# Mutating a minibinder against a nuclear transport factor 2 family protein

The target is a nuclear transport factor 2 family protein from a Chloroflexota bacterium.

Target sequence: MPLTGDDRSEIIVLAGRYSQSLDLRDPDGWRSCFTDDAVMEMELQELWITGDALWGLASGVTDNDDDRVSRHQPSNFVIDGDGDEATMKSYCTVVTGGSRDNPFVEPARITFQGRYEDRLRRVDGAWKIAHRKIITDWIDSDINAEVTSAQSDSSVSEAAS

Starting binder: GRLDIINIEDLSIEELIRLVEILINSLKGISKSEKFKELAKSYRFFRKNYKEFKEKFSEEEIKEFLREIAKELLFKNLFKLI

Co-folded model of the target and the binder:
């Protein structure tokens, strides 16, 4: 049974819910985006995260003491599927800057550029992420920030050369 | 190889070392955090002196040290960036 327009709309909303739940520190909203057996795959690191480790990431969202504001902005959705199974490919740009209390303290900039490759399932009438593969194309470098500050210990900064 | 993480609390010392090294290598040159620099330095000191650490600390104490580094690096330094 081909995906309907309503299926495609719900899947795009799911992508938005993931990003807003993470950025706005809603761990229950974030967890609700996933199947119970979901996997998050960090492709560059070759890490597959599931079970209690995956849910620990959601709990850590509210325990984050970085006061900068980040926004995960998914885009360029390609959605295919049939019945209760779908795939979604999307870009993700993370913009970081300002702070919760003062939007003027740090200029916003792109801190991550990459893409997601997802397997989705409809569970109890709702589309959810069964597997999210995060593929890094570019990520903000400590070296650029450190060039404007004092140079750190060479053992820590050597990879940036 | 791929490292599968179901529960950080259940990882062996060897798995925790592997995880911390993956995270440090991933963040080296891309983390802006003074906390990252502290943790990387602490981990390197631990690795250089691993024999002495095993003599002075229990296995569980060493695991907890590594778990705290892994959790800080994975969530507060890597995951929030991606």
């Amino acid at each position: 049974m081909p995906l309907t327009g309503d299926d495609r709309s719900e899947i795009i909303v799911l992508a938005g819910r993931y990003s807003q739940s993470l950025d706005l520190r809603d761990p229950d909203g974030w967890r609700s985006c996933f199947t119970d057996d979901a996997v998050m795959e960090m492709e560059l690191q070759e890490l597959w995260i599931t079970g209690d480790a995956l849910w620990g990431l959601a709990s850590g969202v509210t325990d984050n003491d970085d006061d900068r504001v980040s926004r995960h902005q998914p885009s360029n959705f390609v959605i295919d599927g049939d019945g209760d199974e779908a795939t979604m490919k999307s870009y993700c740009t993370v913009v970081t800057g300002g702070s919760r209390d003062n939007p003027f303290v740090e200029p916003a900039r792109i801190t991550f550029q990459g893409r997601y490759e997802d397997r989705l399932r409809r569970v109890d009438g709702a589309w959810k992420i069964a597997h999210r593969k995060i593929i890094t194309d570019w990520i903000d470098s400590d070296i650029n920030a450190e060039v404007t500050s004092a140079q750190s210990d060479s053992s820590v900064s050597e990879a940036a050369s | 190889g791929r490292l599968d993480i179901i529960n950080i609390e259940d990882l062996s010392i060897e798995e925790l070392i592997r995880l911390v090294e993956i995270l440090i290598n991933s963040l080296k040159g891309i983390s802006k955090s003074e906390k990252f620099k502290e943790l990387a330095k602490s981990y390197r000191f631990f690795r250089k002196n691993y024999k002495e650490f095993k003599e002075k600390f229990s296995e569980e104490e060493i695991k907890e040290f590594l778990r705290e580094i892994a959790k800080e690096l994975l969530f507060k330094n890597l995951f929030k960036l991606i």

All structures and binding effects here are computed predictions, not measurements.

## Trial 1: S26->G/I30->H/L81->W

The binder's S26 rests on target Q45, I30 on target I139 and S141, and L81 on I139. With these mutations, predicted affinity stays about where it was, and none is kept. The binder shifts: G26 only grazes Q45, H30 makes a backbone hydrogen bond with S141, and W81 reaches target I143. Gains may simply offset losses.

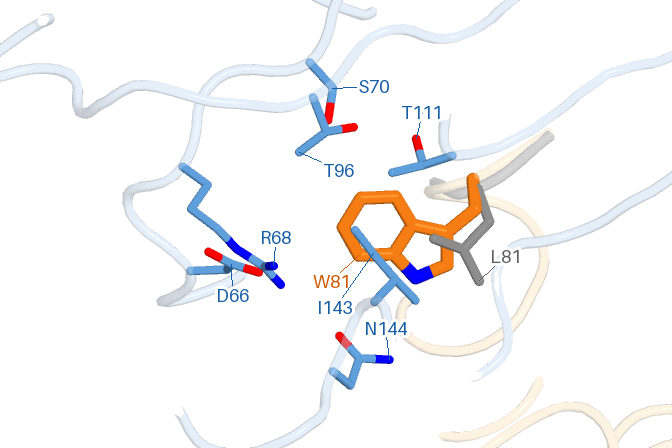
L81->W near target T111 and I143, with the old side chain gray, the new one orange and target residues blue. Only one of the repeated predictions is pictured each time, with dashes for its possible hydrogen bonds; a bond that most other predictions lack is treated as absent in the text.

## Trial 2: R2->E/L3->R

The binder's R2 lies against target W48, while strand residue L3 pairs its backbone with target E46 and W48 and touches L47. The modelled variant binds far less favorably than the starting design. Both new residues only brush target T50, and binder I5 loses its backbone pairing. Charge in place of leucine may upset the strand, though R2->E could contribute.

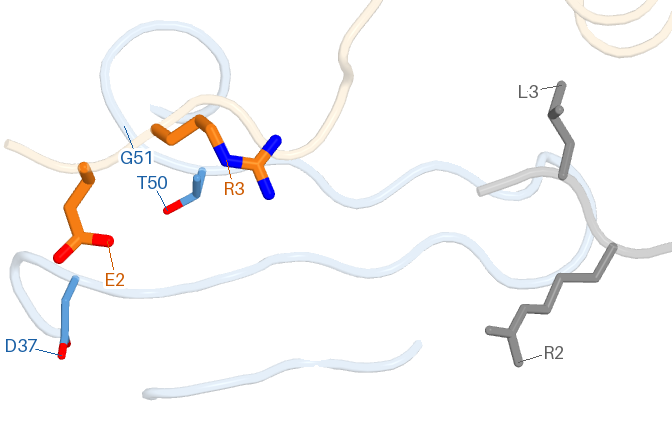
R2->E/L3->R near target T50 and G51, with the old binder laid onto the new pose.

## Trial 3: L19->E

L19, in the binder's first helix, sits against target L47. The predicted result is a large loss. E19 finds no steady partner, the binder moves, and its L3 also leaves L47. This hydrophobic patch probably cannot accommodate a carboxylate, which is costly to take out of water.

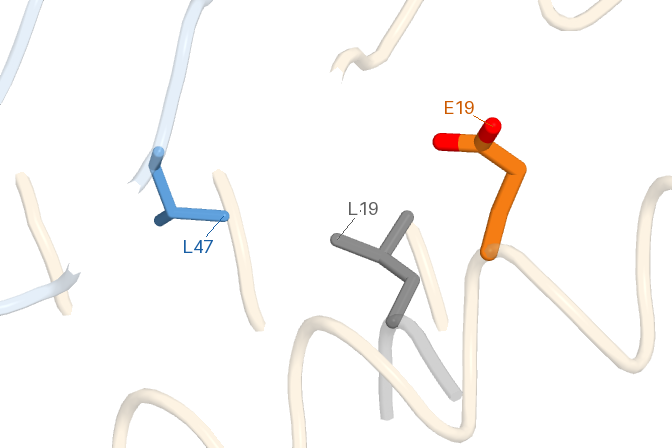
L19->E beside target L47.

## Trial 4: I82->V

The binder's last residue, I82, nestles against target M42, F112 and I134, and its backbone hydrogen-bonds to target Y116. Predicted affinity is neither gained nor lost, so isoleucine stays. Valine gives up M42 but holds the rest, which seems sufficient in this pose.

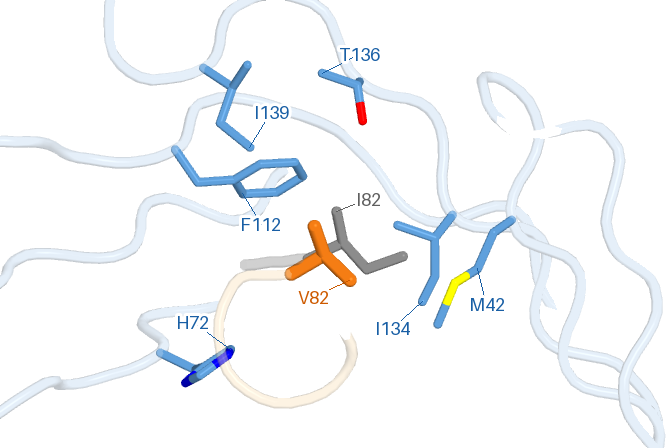
I82->V among target M42, F112 and I134.

## Trial 5: D4->G/F75->N

The binder's D4 skims target W48, and F75, in its third helix, leans on target L57. Swap in glycine and asparagine, and the binder is predicted to be much weaker. G4 still skims W48, N75 hardly meets L57, and neighboring binder L74 loses target M42 and I49. Lost hydrophobic cover is a plausible cause, but glycine may also loosen the strand.

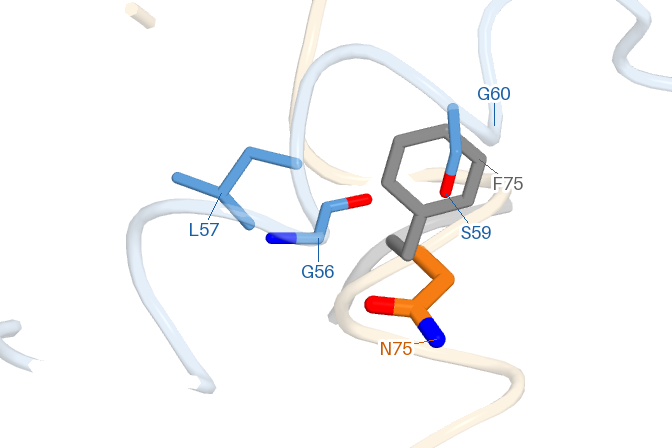
F75->N near target G56 and L57, with the old binder laid onto the new pose.

## Trial 6: R2->V/I30->Y/I82->N

The binder's R2 touches target W48, I30 covers target I139 and S141, and I82 meets target M42, F112 and I134. With these mutations, predicted affinity falls. V2 keeps W48, but Y30 loses I139, and N82 loses M42 and F112. A polar amide likely suits that oily pocket poorly, although it is not tested alone.

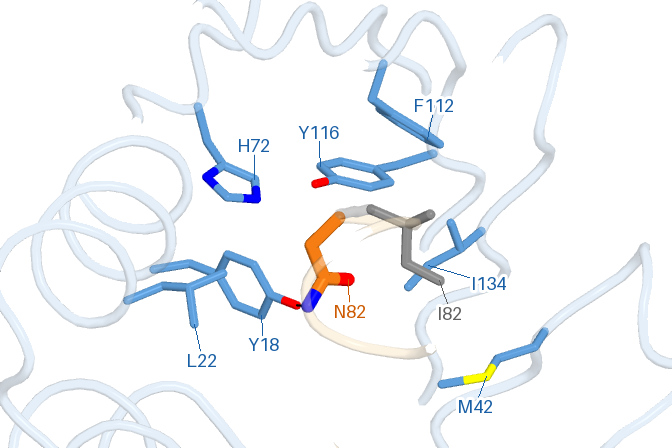
I82->N among target M42, F112, Y116 and I134.

## Trial 7: E14->I/I30->V

The binder's E14, in the first helix, has no steady target contact, while loop residue I30 touches target I139 and S141. In the model, this variant binds more favorably and becomes the best design so far. I14 stays off the target, and V30 keeps both partners. Elsewhere, binder F79 gains target V61, and K80 forms a salt bridge with target D63. The mutated residues' own contacts do not explain the gain.

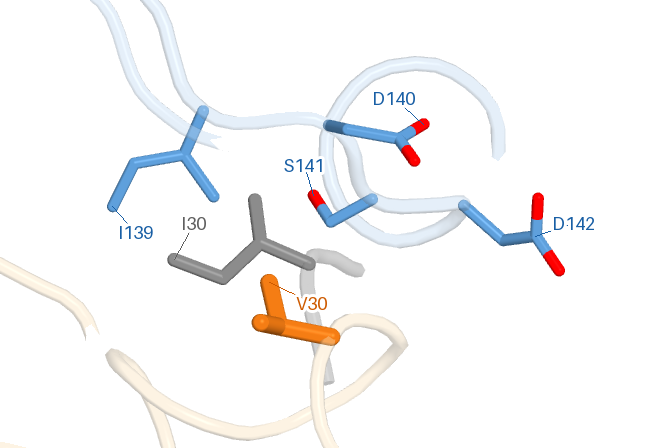
I30->V beside target I139 and S141.

## Trial 8: R2->M/F75->Y

The binder's R2 rests on target W48, and F75 on target G56 and L57. The prediction is a large loss. M2 spreads onto target E46 and L47, Y75 keeps the same partners, and binder G1 loses its hydrogen bond to E46. Burying tyrosine's hydroxyl or disturbing the chain's start could be costly; the contacts do not settle which.

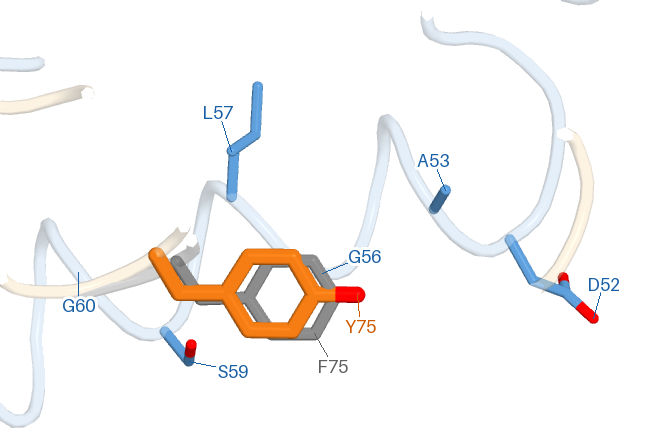
F75->Y against target G56 and L57.

## Trial 9: K80->L

K80, in the binder's third helix, touches target G60 and makes the salt bridge with D63. Predicted affinity is gained, and this is now the best design so far. L80 only grazes the target, including V94 and F112, but the binder resettles: the backbones of its V30 and K32 hydrogen-bond to target R68 and D66, respectively. The benefit probably comes from the new pose more than from leucine's own contacts.

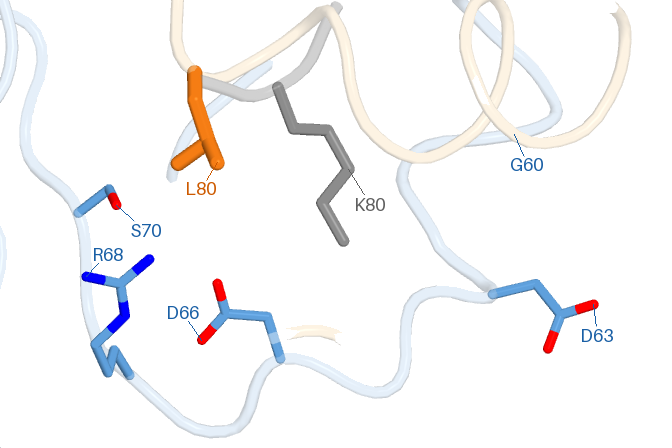
K80->L near target D63, D66 and R68.

## Trial 10: I5->V/I6->K/L80->K

The binder's I5 pairs its backbone with target W48 and T50 and touches A53. I6 rests on T50 and pairs with target D52 and A53, while L80 makes only glancing contact. Make these swaps and the binder is predicted to be weaker. The pairing survives and K80 forms a salt bridge with target D66, but K6 leaves T50, and the backbone bonds gained in trial 9 disappear. Restoring K80 may undo that pose, though K6 could share responsibility.

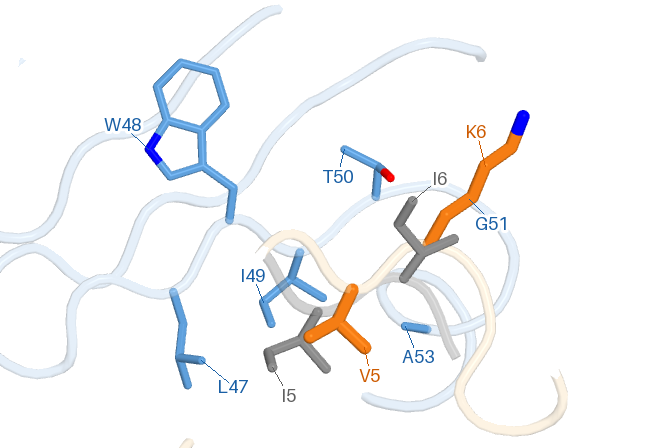
I5->V/I6->K along target W48, T50 and A53.

## Trial 11: R2->V

The binder's R2 again lies on target W48. With valine there, predicted affinity is essentially unchanged, and arginine stays. V2 also covers W48, suggesting that this contact needs no positive charge.

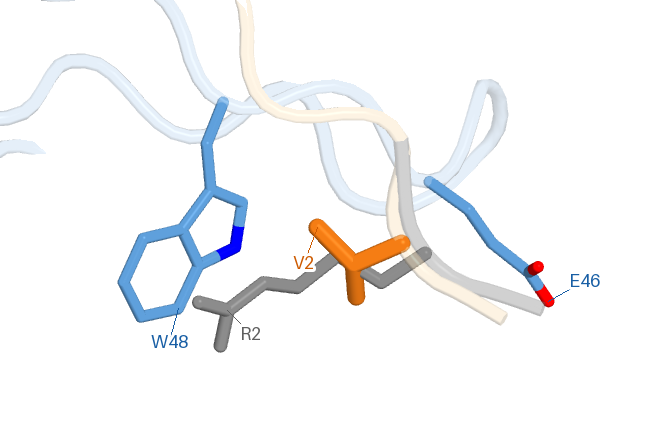
R2->V beside target E46 and W48.

## Trial 12: K28->P/R44->I

The binder's loop residue K28 brushes target S141, and R44, in the second helix, has no steady partner. The computed variant binds less favorably than the best design so far. P28 makes only light contacts and I44 reaches target V147 and A150, but binder K32 and K35 lose their backbone bonds to target D66 and D65. A stiffer loop or the new hydrophobic contact may draw the binder out of position.

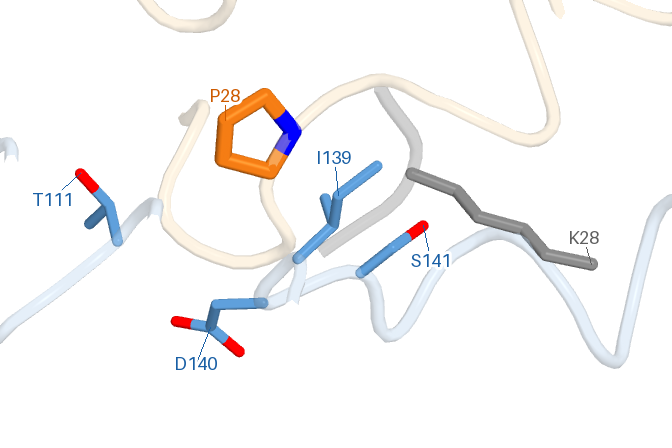
K28->P near target I139, D140 and S141, with the old binder laid onto the new pose.

## Trial 13: R2->L/E38->G

The binder's R2 contacts target W48, while E38, in the second helix, makes no lasting contact. The predicted outcome is a large loss. L2 adds target E46, and G38 remains off the target. Binder G1 loses its bond to E46, as with M2, and I6 unpairs from target D52 and A53. Leucine may displace the strand, or glycine may weaken the helix.

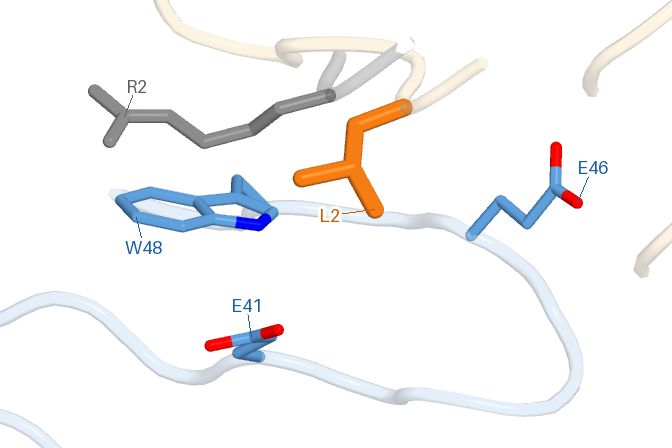
R2->L beside target E46 and W48.

## Trial 14: S33->E/S42->P/I82->V

The binder's S33 hydrogen-bonds to target D65, and S42, in the second helix, has no steady partner. I82 now reaches target L22, W30, M40, M42, L57 and I134. Predicted affinity drops sharply. E33 sits near the like-charged target D66, P42 stays off the target, and V82 touches only F112 and I134 while keeping its bond to Y116. Repulsion, a proline-disrupted helix and an underfilled pocket could all contribute.

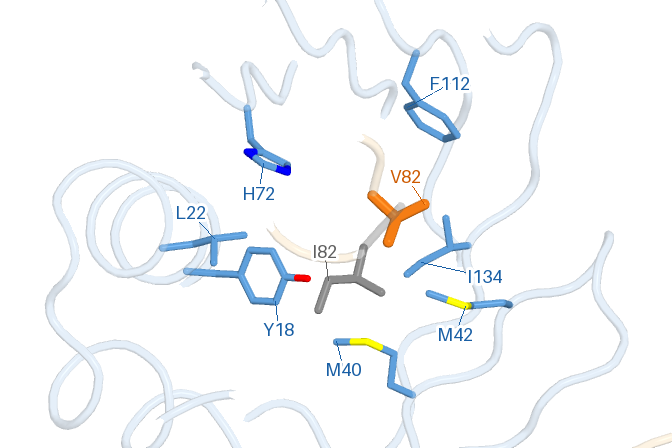
I82->V among target L22, M40, M42, F112 and I134.

## Trial 15: E34->D/E38->G

The binder's E34 hydrogen-bonds through its backbone to target D65, and E38 has no steady contact. Swap in both and predicted binding is about the same, so neither is kept. D34 and G38 lack steady partners, and several bonds to target D65 and D66 go, perhaps offset by a new backbone bond from binder K76 to D65. Since G38 is tolerated here, R2->L looks the likelier cause in trial 13.

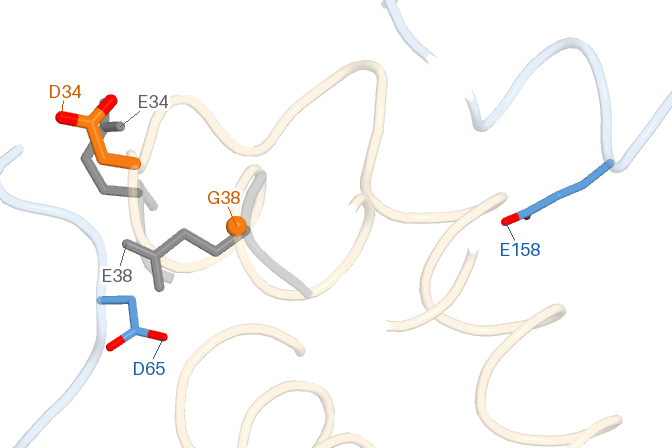
E34->D/E38->G with target D65 and E158.

## Trial 16: I5->V/I6->T/E21->K

The binder's I5 and I6 pair with the target's backbone at W48, T50, D52 and A53, while E21, in the first helix, has no steady partner. With these mutations, predicted affinity rises, and all are kept. The pairing holds, T6 adds a hydrogen bond to target T50, and K21 touches target S161. Threonine plausibly suits its polar neighbor while keeping isoleucine's branched shape, but no single mutation can be credited.

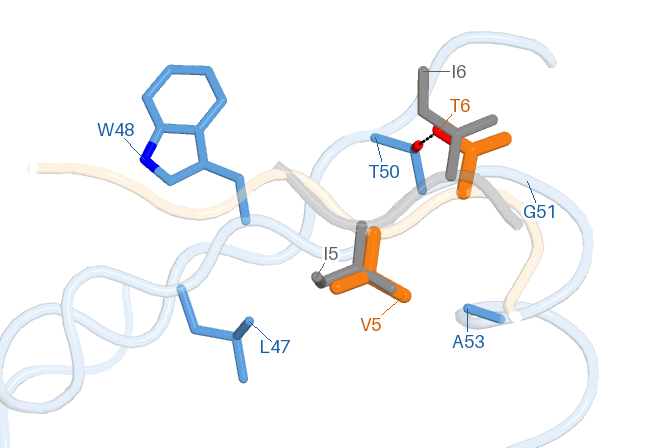
I5->V/I6->T along target W48, T50 and A53.

## The resulting design

The overall best carries I5->V/I6->T/E14->I/E21->K/I30->V/K80->L and is predicted to bind far better than the start.

Final sequence: GRLDVTNIEDLSIIELIRLVKILINSLKGVSKSEKFKELAKSYRFFRKNYKEFKEKFSEEEIKEFLREIAKELLFKNLFLLI

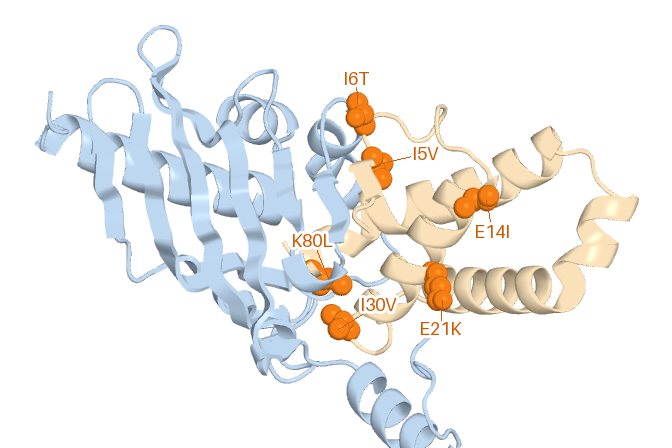
The final complex, with the target pale blue, the binder pale orange and mutated side chains as orange spheres.

## What this target wants

The predictions favor a binder strand that pairs with the target around E46 to A53, with hydrophobic L3 and L19 covering target L47. Small branched residues fit at binder positions 5 and 6, with threonine able to bond to target T50. Position 2 accepts arginine or valine over target W48.

At the binder's other end, they favor F75 against target L57, leucine over lysine at 80, and a branched hydrophobic residue at 82, preferably isoleucine, in the pocket around target M42 and I134. In between, binder V30 covers target I139, and the following residues hydrogen-bond to target D65 and D66.

The clearest thing to avoid is a negative charge at binder position 19. Combined mutations also caution against charge at 3, polar groups at 75 or 82, leucine or methionine at 2, an acid at 33 and proline at 28 or 42.